Design review of a minibinder against a Streptomyces DUF5133 protein

The target was a DUF5133 domain-containing protein from Streptomyces.

Target sequence: MLMANPATLRNLVKRYESLRSAHARLGTSESSRRLEDVSYTLCVTTGTRTVPDALAAAAARLGAVPSAGPLGTSAGPAEVQLTA

Starting binder sequence: NNNEEAEAAAERTPEGRRLARKARRDLIENADLVEELFEKLVRLKGIESEEAKVELLTEFPRMFRIEFRKMGGRPLSRKDIRRLLEETVEELQ

Nothing was measured in a laboratory: all structures and binding outcomes here were computed predictions.

Round 1. The swaps R24I and I28W, in binder helix 2, ranked worse than the starting design, which remained the current lead. R24 had lain against target Y40, V44 and R49 and hydrogen-bonded to the R49 backbone, whereas isoleucine only grazed target E36. The tryptophan left the site of I28, at target V44 and G47, for Y40, C43 and R49, and the binder shifted. Either lost reach or added bulk could have been responsible.

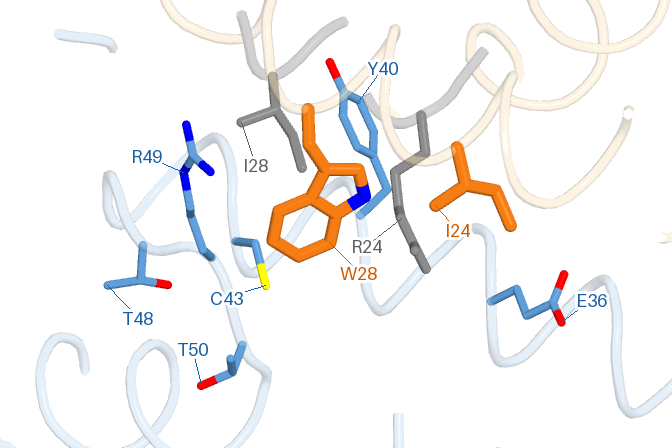
R24I and I28W near target E36, Y40, C43 and R49, with the old binder overlaid on the new pose (old side chains gray, new ones orange, target residues blue). The close-ups each come from a single predicted structure, whose polar contacts are dashed; a bond that most other predictions lack is treated as absent in the text.

Round 2. A20P, in helix 2, was predicted to diminish binding greatly. The backbone of A20 had hydrogen-bonded to target Y40, and the variant could not be placed reliably on the target. Proline lacks an amide hydrogen and probably distorted the helix.

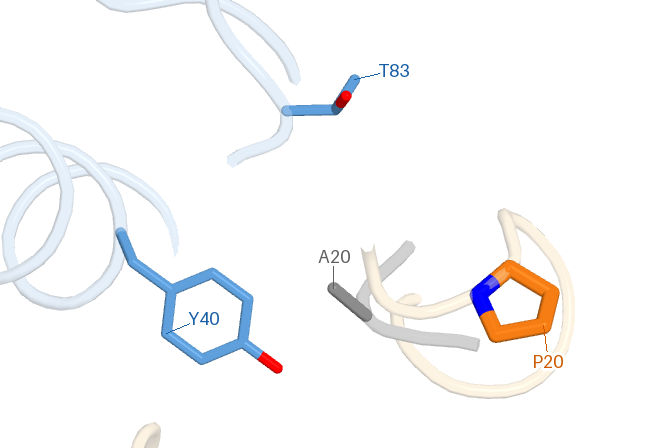
A20P overlaid on the earlier pose, beside target Y40 and T83.

Round 3. With R12H in helix 1, predicted binding was stronger, and the variant became the current lead. The arginine had made no consistent contact, while histidine brushed target E36. Binder I28 also lost touch with target V44. These small changes did not explain the gain.

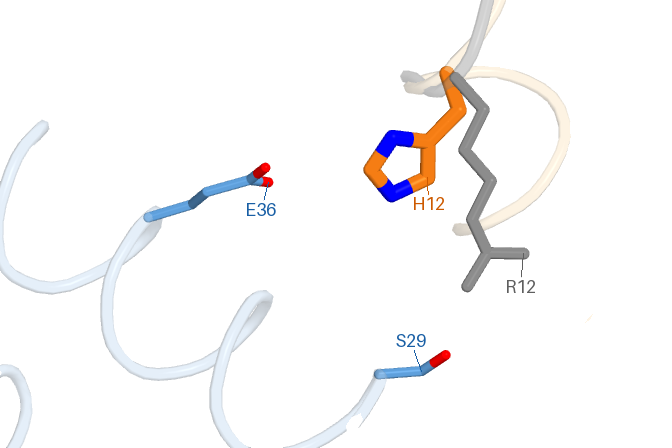
R12H near target S29 and E36.

Round 4. F38L in helix 2 and E50D in helix 3 together ranked worse. Leucine reached target L2, where phenylalanine had lacked a steady partner. Aspartate traded a hydrogen bond to target T8 for bonds to the A4 and N5 backbone and contact with M3, N5 and T8. The binder shifted, however, and its A20 and R24 let go of target Y40, which may have outweighed the gains.

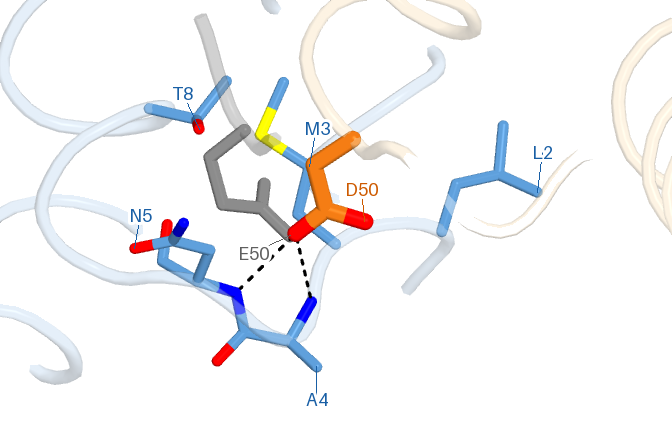
E50D near target M3, A4, N5 and T8, with the old binder overlaid on the new pose.

Round 5. I28R, in helix 2, made predicted binding much weaker. Isoleucine had rested on target G47; arginine only skimmed target Y40 and R49. The binder moved, again detaching its A20 and R24 from target Y40. In this design, a long positive side chain near target R49 may have unsettled the pose.

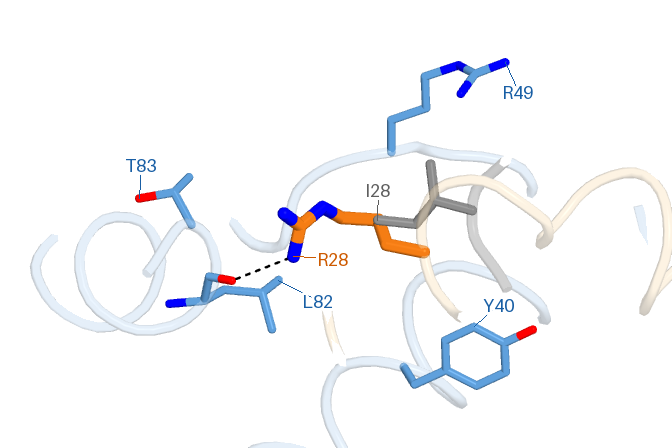
I28R near target Y40, R49 and L82, with the old binder overlaid on the new pose.

Round 6. R24M in helix 2 and E55D in helix 3 were predicted to boost binding, and both joined R12H in the current lead. Methionine kept contact with target Y40, though not the backbone hydrogen bond, and exchanged R49 for V44 and L82. The shorter aspartate preserved the salt bridge to target R15, and binder I28 regained target V44. A flexible nonpolar chain plausibly suited the hydrophobic patch, but neither swap was tested alone.

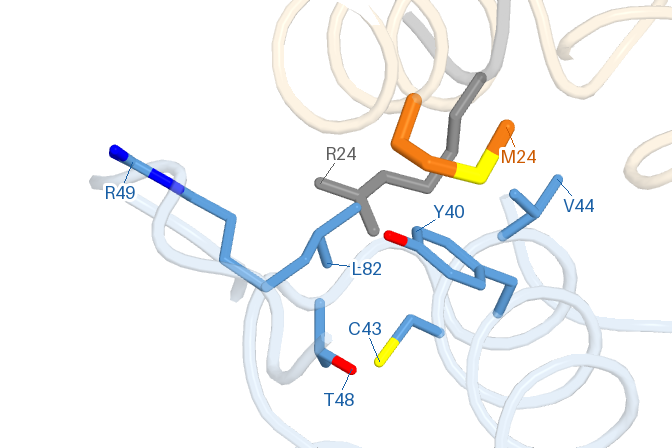
R24M among target Y40, V44, R49 and L82.

Round 7. E50Q and L57Q, both in helix 3, ranked far worse. E50 had hydrogen-bonded to target T8, and L57 had nestled among target M3, T41 and T45. No dependable pose emerged for the variant. A polar amide in the leucine's niche was a likely cost, though removing the charge of E50 may also have mattered.

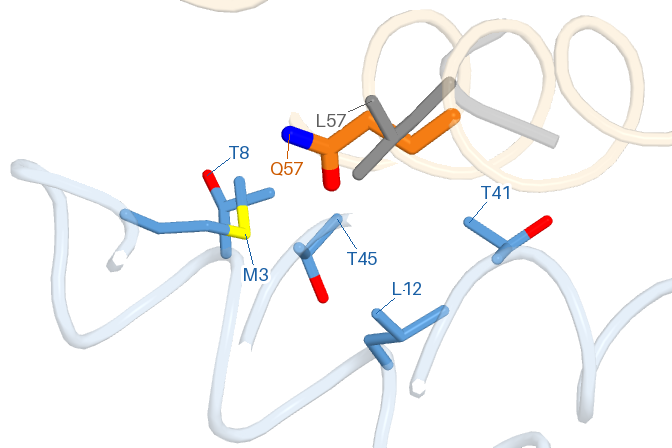
L57Q overlaid on the earlier pose, among target M3, T41 and T45.

Round 8. Predicted binding was far weaker with E51D and L57V in helix 3. E51 had formed a salt bridge and a backbone hydrogen bond with target R15, which aspartate scarcely reached. Valine kept target M3 and made a backbone hydrogen bond to T41, but lost the leucine's packing against T41 and T45. Both replacements may simply have been too short.

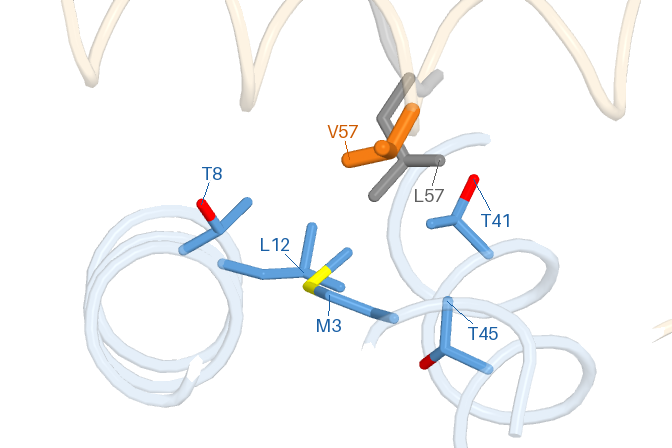
L57V among target M3, L12, T41 and T45.

Round 9. V34T, in helix 2, was predicted to diminish binding sharply. Valine had only grazed target V44, while threonine settled against target L2. Backbone hydrogen bonds to target Y40 and T41 appeared, but binder H12 and I28 stopped packing against target E36 and V44, respectively. The contacts did not account for so large a loss; the hydroxyl may have disturbed the binder's own packing.

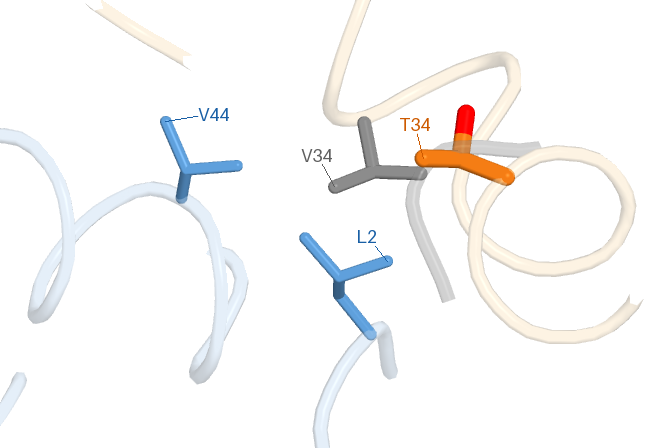
V34T near target L2 and V44.

Round 10. The helix 2 pair V34A and F38H ranked far below the current lead. V34 had been at the edge of target V44, and F38 had leaned on target T8. The variant's placement was too uncertain to show new contacts. Both swaps reduced hydrophobic bulk, which might have loosened the fold or the interface.

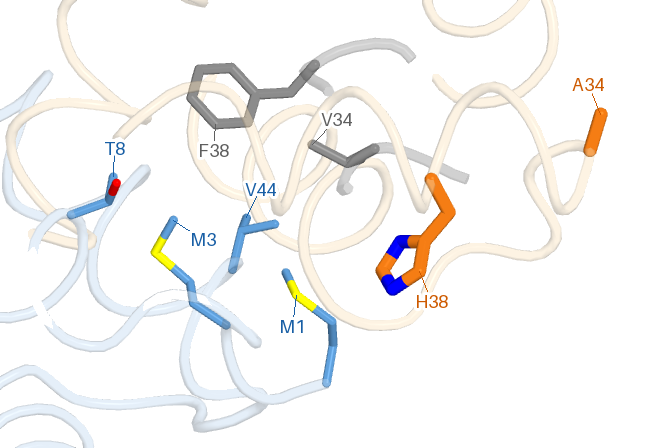
V34A and F38H overlaid on the earlier pose, near target M1, M3, T8 and V44.

Round 11. L27M in helix 2 and M63R in helix 3 left predicted binding essentially unchanged, and neither was kept. Methionine covered target V44 as leucine had, and binder position 63 had no steady target partner before or after. One nonpolar chain apparently stood in for another.

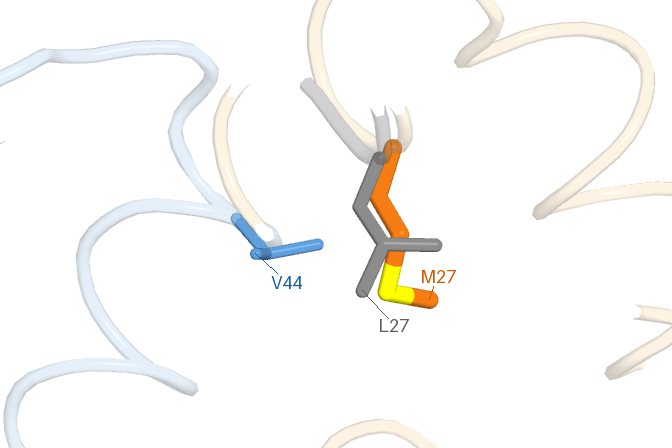
L27M beside target V44.

Round 12. With E51Q and V54Q in helix 3, predicted binding became much weaker. The neutral Q51 lost the glutamate's salt bridge and backbone hydrogen bond to target R15. V54 had fitted against target N11, L12 and R15, but glutamine met only N11. Lost charge pairing and lost nonpolar contact were both plausible causes.

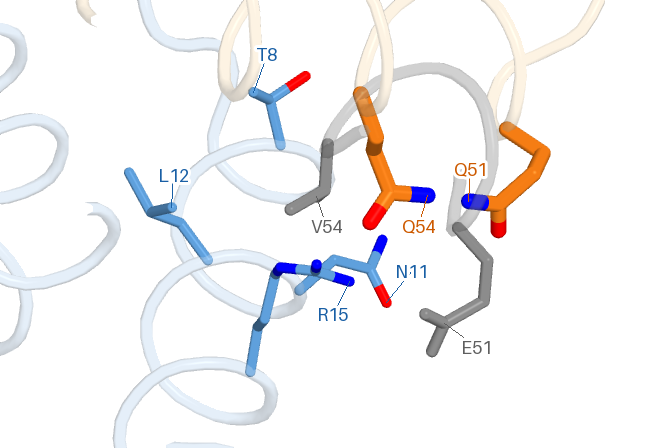
E51Q and V54Q facing target N11, L12 and R15.

Round 13. V54E and R65L, in helix 3, ranked much worse. Glutamate touched target T8 and hydrogen-bonded to N11, but gave up the valine's contacts with L12 and R15. R65 had paired with target D37 and lain along Y40; leucine could form no salt bridge and hardly reached the ring. The new hydrogen bond apparently did not repay these losses.

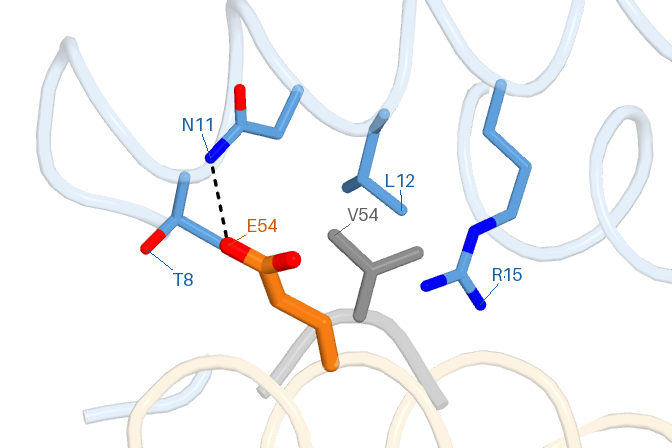
V54E facing target T8, N11, L12 and R15.

Round 14. Together, T58H and R62Y in helix 3 were predicted to diminish binding greatly. T58 had contacted target T41, and R62 had rested against target D37. Neither ring found a lasting partner, the binder shifted, and its H12 lost a hydrogen bond to target E36. Rigid aromatic groups seemed a poor fit for this stretch.

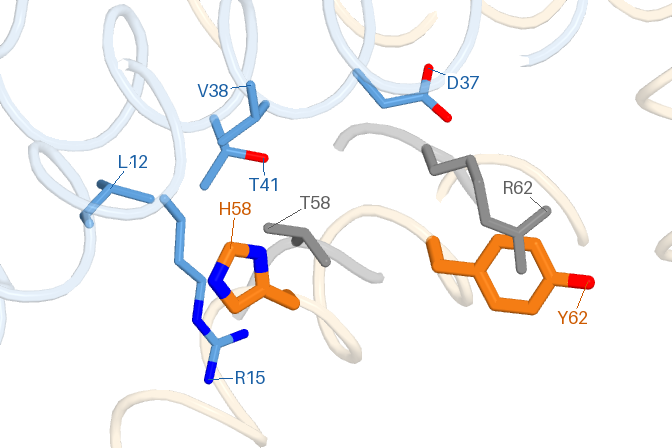
T58H and R62Y near target D37, V38 and T41.

Round 15. M24H and I28V, in helix 2, gave far weaker predicted binding. Histidine retained the methionine's contacts with target Y40, V44 and L82, adding C43 and a hydrogen bond to the T48 backbone. Valine, like isoleucine, met target V44 and G47. The contacts left the result unexplained, although burying a polar ring may have carried a cost.

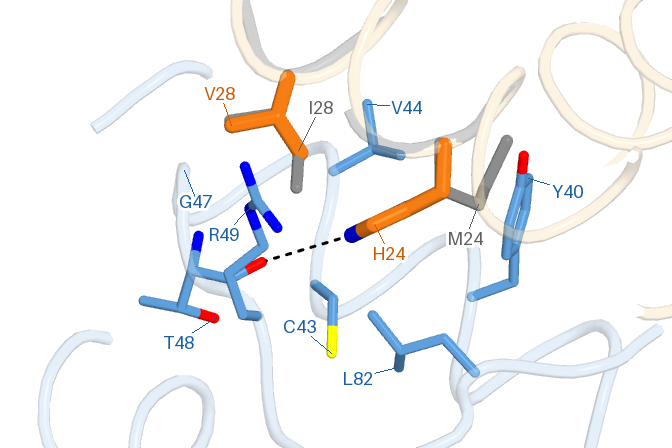
M24H and I28V near target Y40, C43, V44, G47 and T48.

Round 16. M24L in helix 2, combined with D55Y in helix 3, ranked far worse. M24 had lain across target Y40, V44 and L82, and D55 had paired with target R15. The variant yielded no trustworthy arrangement. Tyrosine removed the charge needed for that salt bridge, and branched leucine may have fitted less well than methionine, but their effects could not be separated.

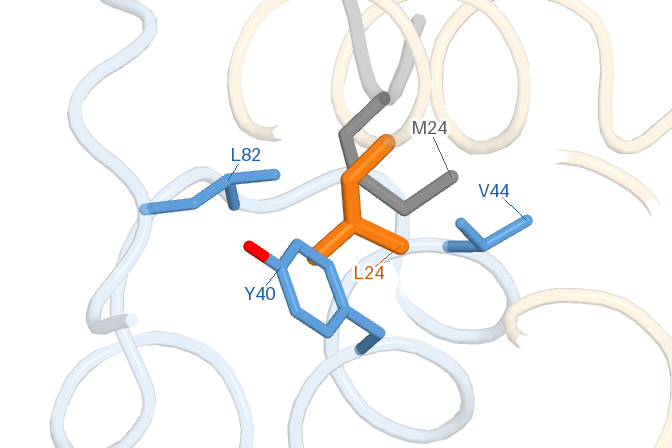
M24L overlaid on the earlier pose, beside target Y40, V44 and L82.

Round 17. Predicted binding was much weaker after R21I and I28H in helix 2. I21 lost the arginine's faint contact with target L82. H28 stayed on target V44 and G47 and added a hydrogen bond to the C43 backbone, so the local changes explained little. Farther away, binder F38 and E50 lost packing against target T8 and N11, respectively, which may have contributed.

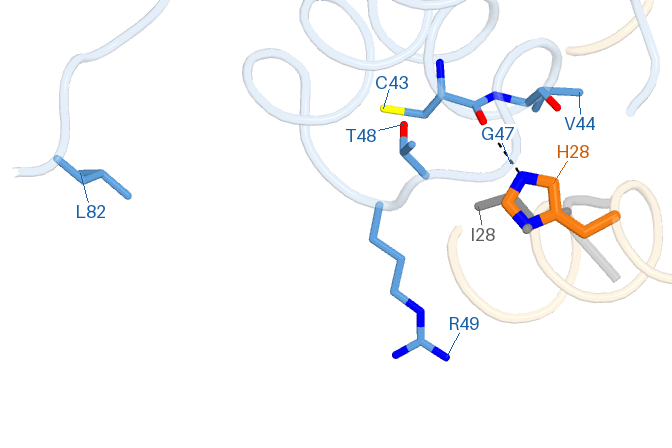
I28H near target C43, V44 and G47.

Round 18. E51W and V54L, in helix 3, were predicted to diminish binding severely. Tryptophan lay against target N11 and forfeited the glutamate's salt bridge and backbone hydrogen bond to R15. Leucine kept the valine's partners, target N11, L12 and R15. The loss at binder position 51 was the more visible change, though crowding by the larger leucine could not be excluded.

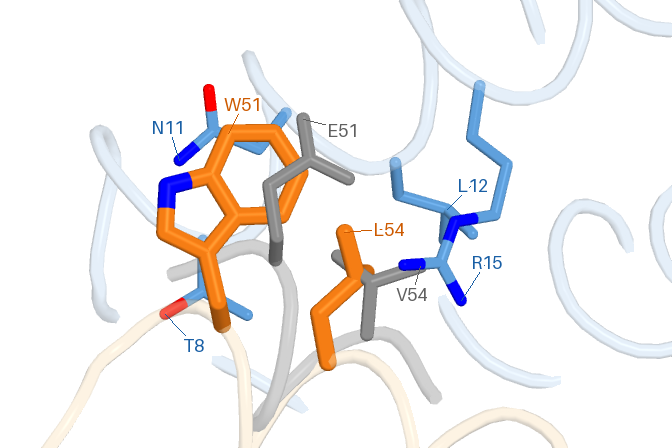
E51W and V54L facing target N11, L12 and R15.

Round 19. I28R in helix 2 and P61I in helix 3 ranked better, and both entered the current lead. Arginine left target V44, kept G47 and hydrogen-bonded to the A84 backbone, despite lying near the like charge of R49. I61 kept the proline's contact with target T41, picked up V44, and may also have made helix 3 more regular. Since I28R alone had ranked far worse in round 5, its effect probably depended on P61I or the round 6 swaps; P61I was never tested alone.

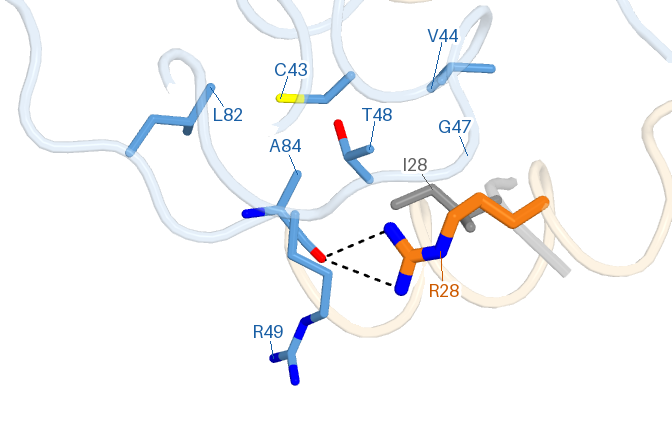
I28R near target V44, G47, R49 and A84.

The round 19 design was the best overall and ranked far better than the start. It carried R12H, R24M, I28R, E55D and P61I.

Final binder sequence: NNNEEAEAAAEHTPEGRRLARKAMRDLRENADLVEELFEKLVRLKGIESEEAKVDLLTEFIRMFRIEFRKMGGRPLSRKDIRRLLEETVEELQ

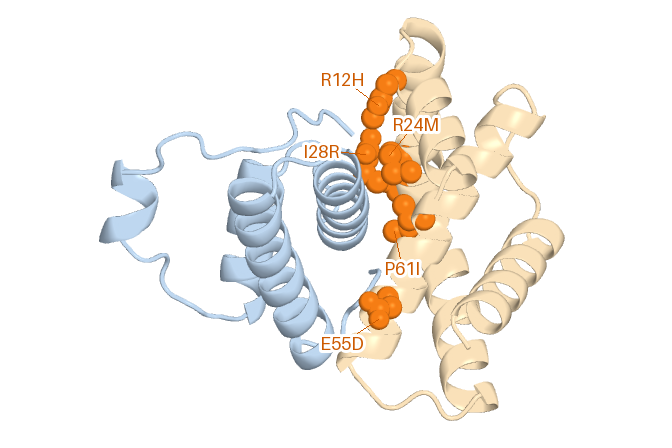
The final complex, with the target pale blue, the binder pale orange and side chains that differ from the start as orange spheres.

The predictions favored a nonpolar center built from binder helices 2 and 3: methionine at 24 against target Y40, leucine or methionine at 27 against target V44, valine at 54 beside target L12, leucine at 57 against target M3 and T41, and isoleucine at 61 across target T41 and V44. Around it they favored complementary polar groups. Binder E50 hydrogen-bonded to target T8, acids at binder positions 51 and 55 faced target N11 and R15, binder T58 met target T41, and binder R62 and R65 lay at target D37. Histidine was preferred to arginine at binder position 12, near target E36, while arginine at 28 was favored only alongside binder M24, D55 and I61.

The predictions disfavored proline at binder position 20 and threonine at 34, each tested alone. Paired swaps argued more tentatively against polar residues at binder positions 54 and 57, a shorter chain at 57, rings at 24, 28, 58 and 62, and removal of the acids facing target R15. Every swap that shifted the pose ranked worse, and extra contacts alone were no guarantee of stronger predicted binding.